# Fitting a minibinder to a restriction endonuclease

The surface this binder covers, on a restriction endonuclease from Nocardiopsaceae, is mostly helical, with a short strand alongside. It mixes aromatic and aliphatic side chains with polar and charged ones.

Target sequence: MGEPATQPSTDTLARPSRSDNSELARVLSAQLGIDLTPREFTLADGTRVGVDAADGNPPKLLVQCSPVQGQVKSAQRNKVIADAFKLSWLRDTHFPDARLLLVLGEPLARLFGRGAWLPSALASHGITVALVDEGQNVRMLDIGT

The starting binder has 63 residues and three helices: SSEKRREAKRFFRRFISDMPEEDRREAMRYYERLEREAREAEEENNGEGGFFYYLFNGRRRRQ

The predicted pose of the binder on its target:
Amino acid sequence: MGEPATQPSTDTLARPSRSDNSELARVLSAQLGIDLTPREFTLADGTRVGVDAADGNPPKLLVQCSPVQGQVKSAQRNKVIADAFKLSWLRDTHFPDARLLLVLGEPLARLFGRGAWLPSALASHGITVALVDEGQNVRMLDIGT
Amino acid sequence: SSEKRREAKRFFRRFISDMPEEDRREAMRYYERLEREAREAEEENNGEGGFFYYLFNGRRRRQ
Repeated sequence: MGEPATQPSTDTLARPSRSDNSELARVLSAQLGIDLTPREFTLADGTRVGVDAADGNPPKLLVQCSPVQGQVKSAQRNKVIADAFKLSWLRDTHFPDARLLLVLGEPLARLFGRGAWLPSALASHGITVALVDEGQNVRMLDIGT
Repeated sequence: SSEKRREAKRFFRRFISDMPEEDRREAMRYYERLEREAREAEEENNGEGGFFYYLFNGRRRRQ
């Protein structure tokens, strides 16, 4: 290990997490019976936008994942909101027939507790939610869609 | 264009409209930070990629 300690970026190394997303996509595919892989779409203005998983092009299902298993703070909640916005925007502007799925790490289930606004907001925008635990077990959350 | 940016911001406001007031303000501050970072990235790249690319993809990460 002659590697400098100043390479926390190696851990940062935070190695491209593409294989993590791929494994989750594989698990989701098996559970949902739909072939889900990470995908990138080119929009009308030439912009490329990726989603964590989709079933095809054009997509019938668009998925964003925040499989965080640690402490939930404002940053994680903000990412969930941003992902939901991204999915809704893509459906409304480019893929009107797509269903929308948000896959969240189990600790984020607290955002759906008693009195929370988020479940109603997601349901009103047609976004389905699933939870994933540390073992990659995925369950659908009934939020009244 | 600035019209499309304003339209996207109005859409975001509607998207979060059921949030309690404090949470709504926090979400708007977050959106405004993303918006500013997207404009800066767009300017650094001479307009390449466009505002929405940076809004949704961030500076250098793809997916």

Every structure here, like every gain, loss or tie, is computed rather than measured. Each variant makes one substitution in the template, the best binder so far, and is compared with it.

## Y31→R

Binder Y31, in helix 2, rests against target F85. So here's the deal with Y31→R: it is predicted to bind worse. The variant cannot be placed reliably on the target; a flexible, charged side chain probably makes a poor replacement for ring-against-ring packing.

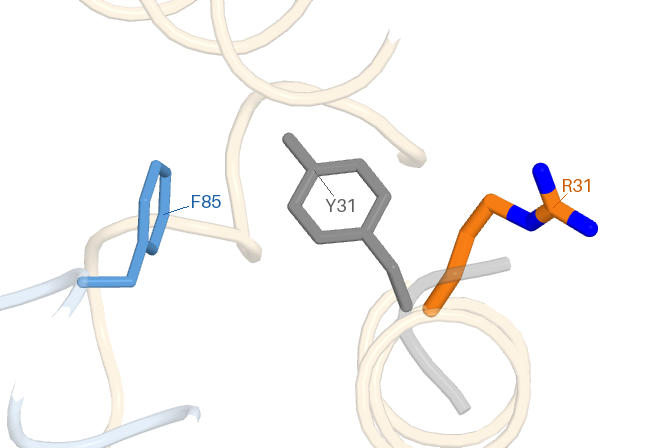
Y31→R laid onto the template's pose near target F85, with the old side chain gray, the new one orange and target residues blue. Throughout, dashed lines are the polar contacts of just the one model drawn; the text counts only contacts that most of the models share.

## F11→H

In helix 1, binder F11 touches target F85, S88, W89 and D92. The predicted outcome of F11→H is a more stable complex, and this variant becomes the template. Histidine still meets F85, S88 and D92 and adds a hydrogen bond to S88, suggesting that a polar ring suits this partly polar spot.

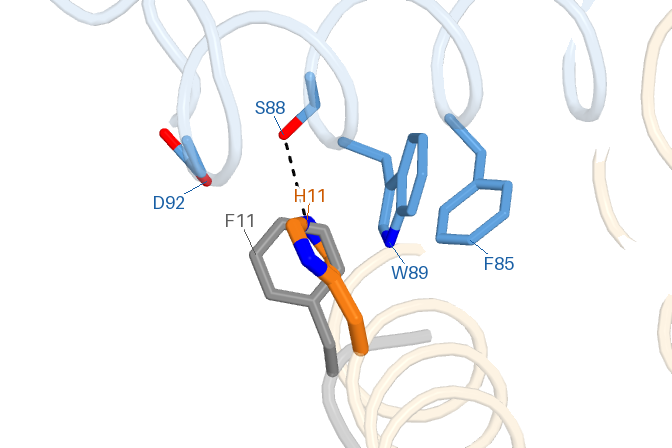
F11→H with target F85, S88, W89 and D92.

## E26→Y

Binder E26, in helix 2, hydrogen-bonds to target S74 and forms a salt bridge with target R77. In summary, E26→Y is a predicted setback. Tyrosine instead hydrogen-bonds to target N78, which apparently cannot make up for the lost interactions.

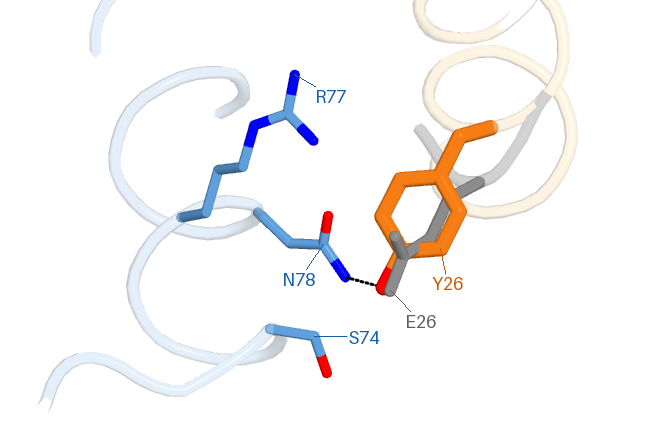
E26→Y with target S74, R77 and N78.

## R29→Y

Binder R29, also in helix 2, makes no lasting contact with the target. Computationally, the binder carrying R29→Y binds less favorably than the template. Tyrosine finds no partner either, while binder F56 loses touch with target V49. Any effect seems indirect.

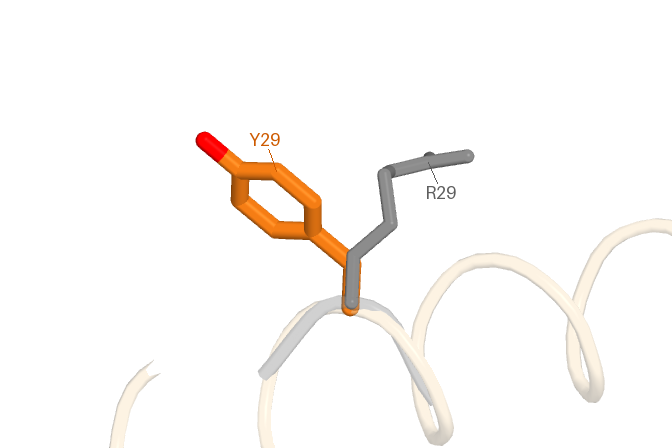
R29→Y, with the old binder laid onto the new pose and no target residue close enough to draw.

## M19→Q

From the loop after helix 1, binder M19 leans on target I81 and W117. When binding is evaluated, M19→Q is predicted to hurt it. No dependable pose emerges. Glutamine is close to methionine in size, so its polarity is the likely problem beside these hydrophobic residues.

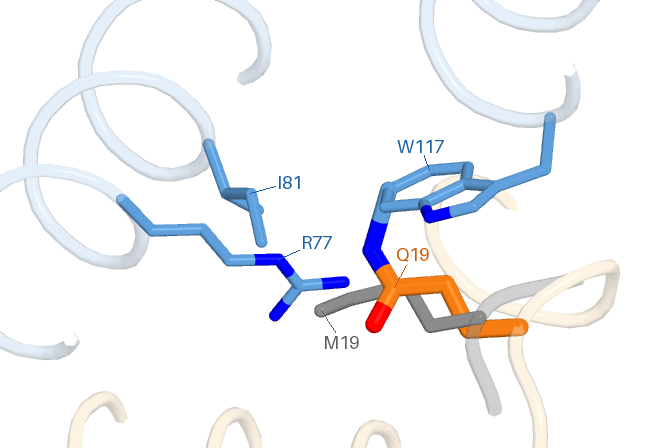
M19→Q with target R77, I81 and W117.

## F56→W

Binder F56, in helix 3, nestles against target V49, F85, K86 and W89. No effect on affinity is expected from F56→W, so phenylalanine stays. Tryptophan keeps the same partners, which suggests there is room for a larger ring but little to gain from it.

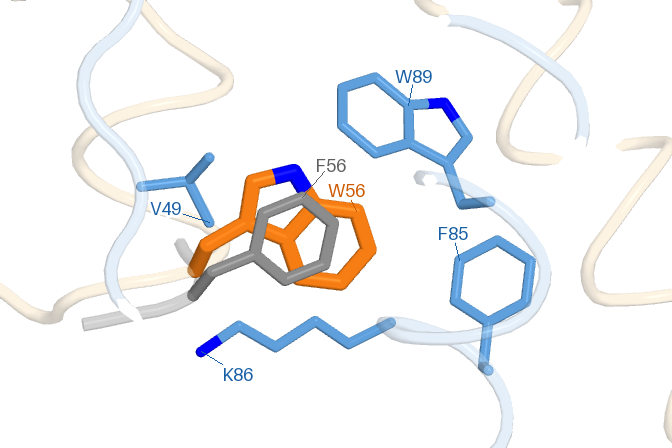
F56→W with target V49, F85, K86 and W89.

## Y53→D

Binder Y53, in helix 3, lies against R48 on the target's strand. Here's the deal with Y53→D: predicted binding is about the same. Aspartate touches target T47 and R48 and hydrogen-bonds to the R48 backbone, perhaps an even trade for the ring.

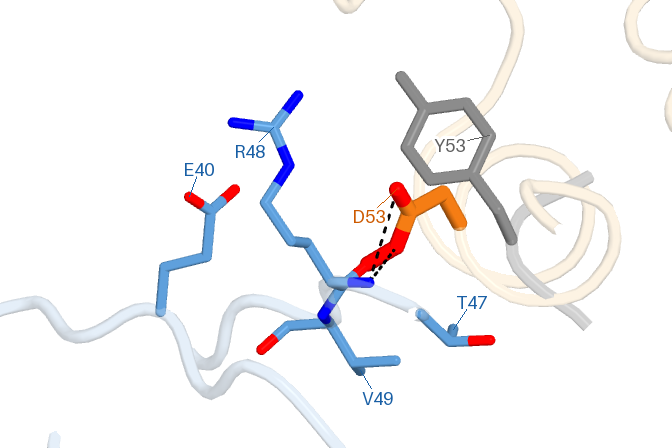
Y53→D with target E40, T47, R48 and V49.

## M19→F

The template still has M19 against target I81 and W117. The modelled outcome of M19→F is a far more stable complex, and the substitution joins H11 in the template.

Phenylalanine keeps both partners and reaches target A121, probably filling this hydrophobic patch more completely. Nearby contacts adjust too. Binder F15 trades target I81 for S88 and gains a backbone hydrogen bond to target H125, while binder H11 switches its hydrogen bond from target S88 to D92.

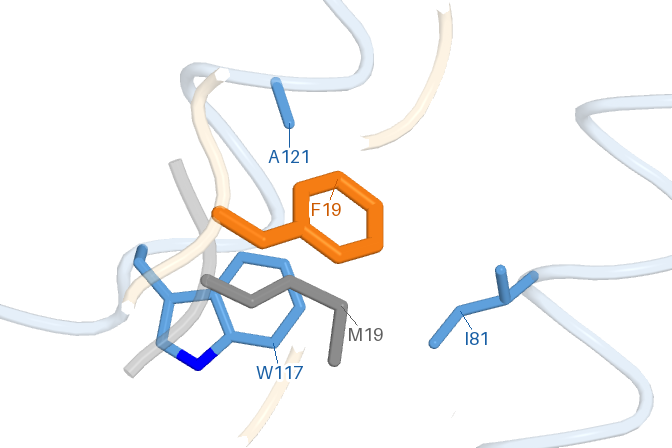
M19→F with target I81, W117 and A121.

## F19→H

Binder F19 now covers target I81, W117 and A121. In short, F19→H is a large predicted setback. The binder's placement becomes uncertain. Together with the glutamine variant, this suggests that the position needs hydrophobic bulk, and that a ring alone is not enough.

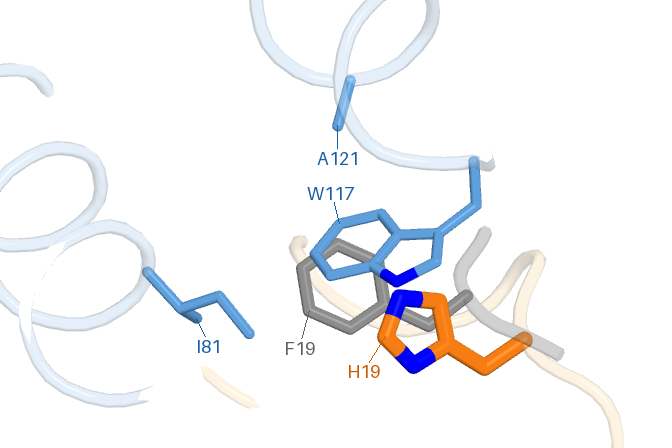
F19→H with target I81, W117 and A121.

## R60→K

R60, in the binder's tail, has no consistent target partner. Computationally, the R60→K variant binds comparably to the template. Lysine is similarly unengaged and preserves the charge. Binder E26 pairs with target R77 and binder N57 bonds to the target R48 backbone, without evident benefit.

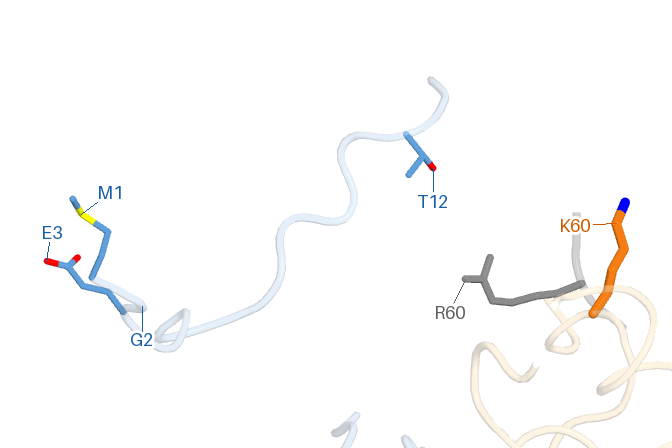
R60→K with target M1, G2, E3 and T12.

## F52→A

Binder F52, in helix 3, sits against target W89. On evaluation, F52→A neither helps nor hurts predicted binding, and F52 is retained. Alanine still reaches W89, so the full ring appears dispensable.

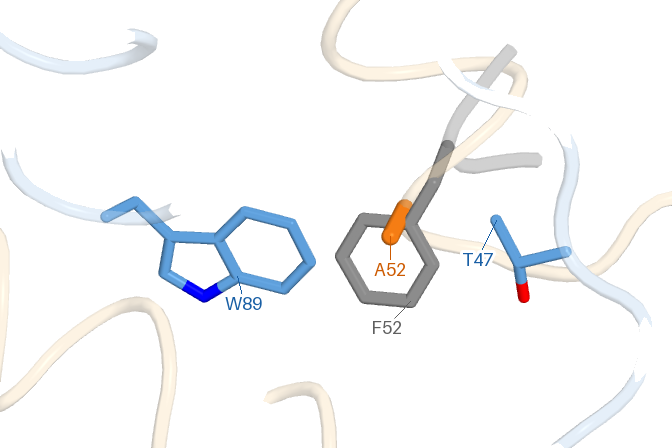
F52→A with target T47 and W89.

## A8→N

Binder A8, in helix 1, only grazes target F85 and W89. The expected effect of A8→N on affinity is strongly detrimental. Asparagine hydrogen-bonds to W89, but packing is lost between binder H11 and target D92, and between binder Y31 and target F85. The larger side chain may wedge the surfaces apart, costing more than its hydrogen bond returns.

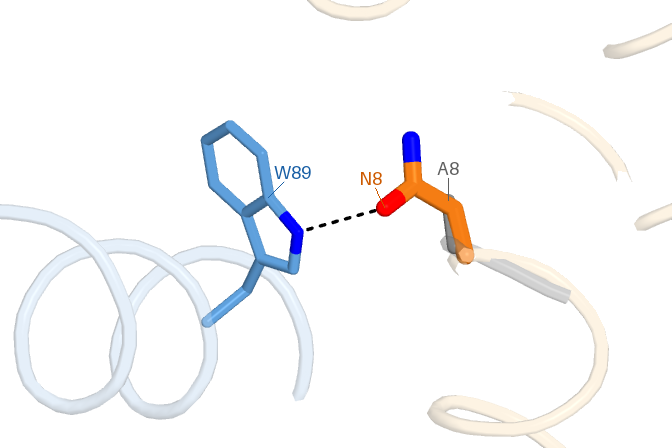
A8→N with target W89.

## K4→E

Binder K4, early in helix 1, forms a salt bridge with target D45. The deal with K4→E is that predicted binding stays about the same. Glutamate puts like charges close together, so the contacts do not explain the tie, though water may screen the repulsion.

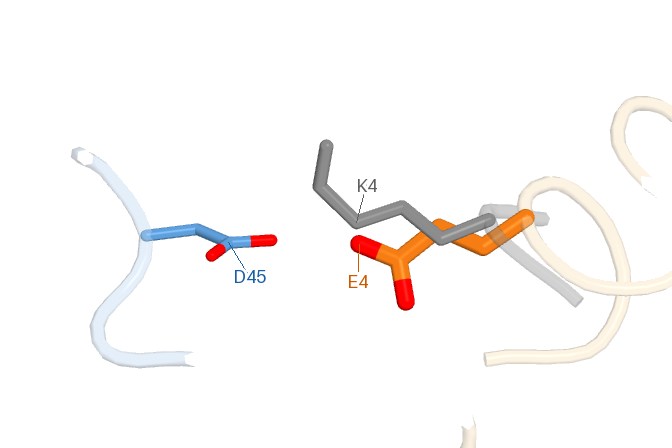
K4→E with target D45.

## F56→Q

Binder F56 contacts target V49, F85, K86 and W89, with a backbone hydrogen bond to K86. The computed outcome of F56→Q is a much less stable complex.

Glutamine hydrogen-bonds to target K86 and the target G50 backbone, but the pose shifts: binder H11 leaves target D92, and binder Y31 leaves target F85. Since tryptophan is tolerated, a large hydrophobic ring here probably holds the binder in register.

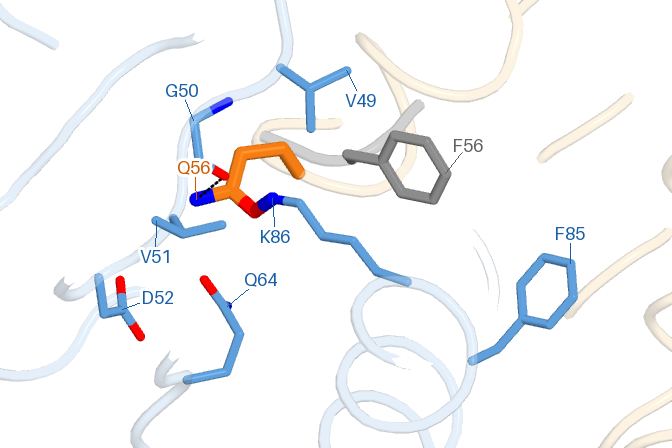
F56→Q with nearby target residues including V49, G50, F85 and K86.

## F15→S

Binder F15, in helix 1, fits among target A84, F85, S88, H125 and I127, and its backbone hydrogen-bonds to H125. The summary for F15→S is a major predicted setback. There is no trustworthy pose to inspect, but small, polar serine would presumably leave this pocket unfilled.

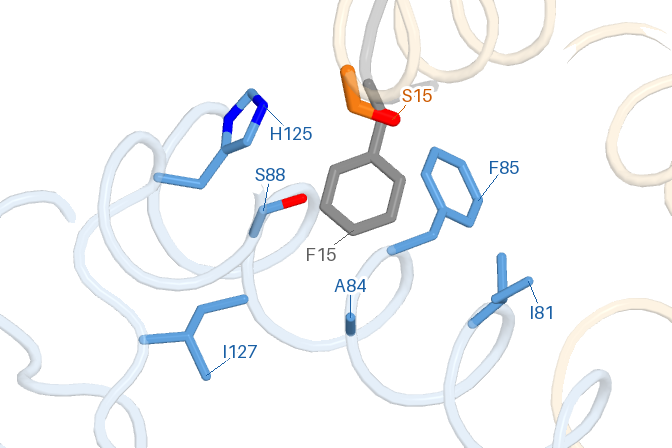
F15→S with target I81, A84, F85, S88, H125 and I127.

## S2→E

Binder S2, at the start of helix 1, has no persistent target contact. Computationally, the S2→E variant binds much like the template. Glutamate also goes unpartnered, which likely explains the tie, although binder N57 gains a hydrogen bond to the target R48 backbone.

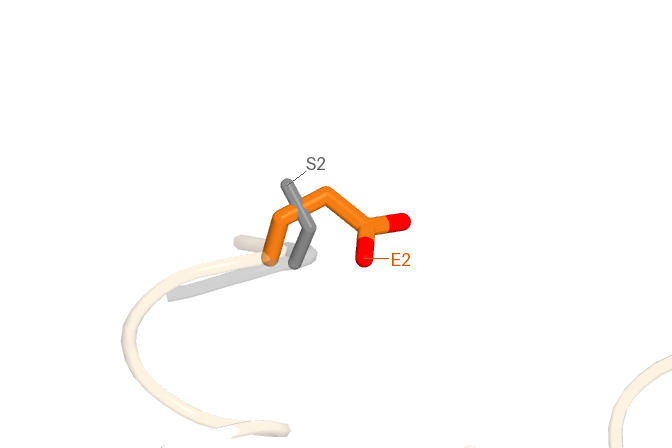
S2→E, with no target residue close enough to draw.

## N57→R

Binder N57, in helix 3, hydrogen-bonds to target K86. When evaluated, N57→R helps predicted binding, and it enters the template alongside H11 and F19. Arginine gives up that bond and forms no lasting target contact, so the contacts leave this gain unexplained.

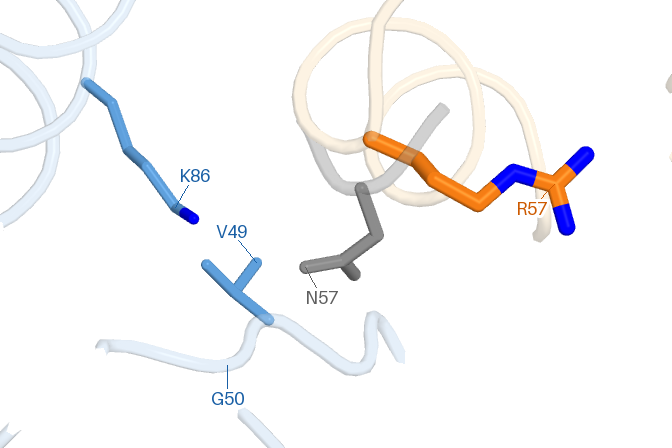
N57→R with target V49, G50 and K86.

## R33→E

Binder R33, in helix 2, lacks a regular target partner. R33→E is expected to have no real effect on affinity and is not kept. Glutamate also stays unengaged, so the reversed charge is probably too far from the target to matter.

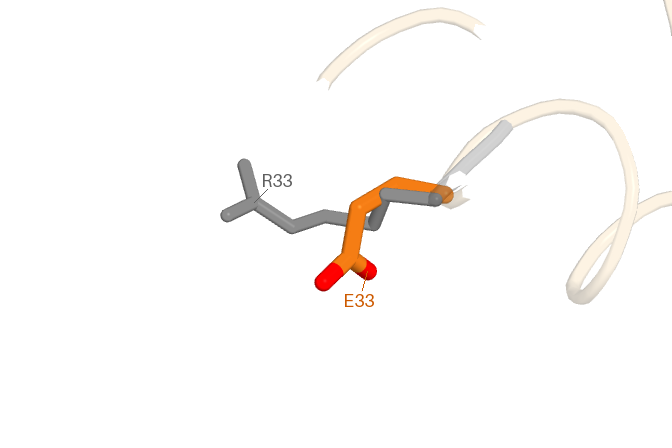
R33→E, with no target residue near enough to show.

## F52→A in the R57 template

In this template, binder F52 touches target T47 and W89. So here's the deal with F52→A this time: predicted binding is again about the same, and F52 stays. Alanine keeps only W89, while binder Y31 loses target F85 and binder F56 loses target V49. Those contacts also vanish in some poorer variants, so their loss alone may not explain those setbacks.

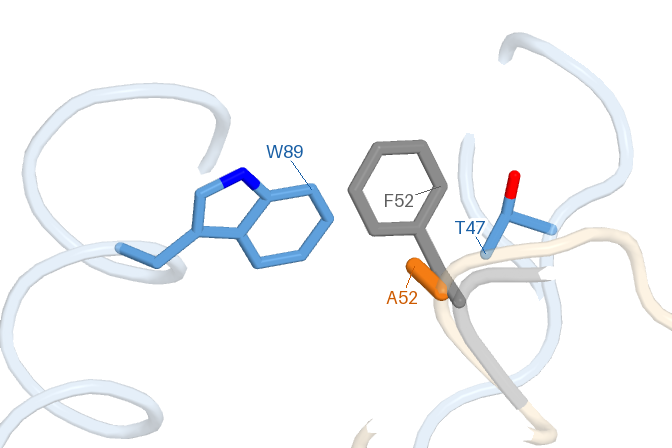
F52→A with target T47 and W89.

## What this target wants from a binder

The best design carries F11→H, M19→F and N57→R. It has a confidently modelled interface and is predicted to bind far better than the starting binder.

Final sequence: SSEKRREAKRHFRRFISDFPEEDRREAMRYYERLEREAREAEEENNGEGGFFYYLFRGRRRRQ

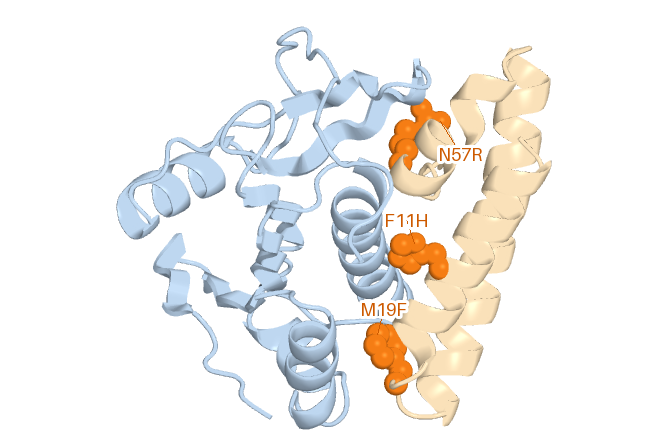
The final complex, with the target pale blue, the binder pale orange and side chains that differ from the start as orange spheres.

The predictions favor large hydrophobic anchors at binder positions 15, 19 and 56. Phenylalanine suits position 15, between target F85 and H125, and beats methionine at 19, against target I81, W117 and A121. Either phenylalanine or tryptophan serves at 56, beside target F85 and W89.

Around those anchors, they favor a small residue at binder position 8, histidine at 11 near target S88 and D92, glutamate at 26 facing target R77, and tyrosine at 31 against target F85. Arginine is preferred to tyrosine at binder position 29 and to asparagine at 57, for unclear reasons. Binder positions 2, 4, 33, 52, 53 and 60 tolerate the substitutions tried.

Above all, the predictions argue against making an anchor polar or crowding position 8, even when the substitution offers a new hydrogen bond.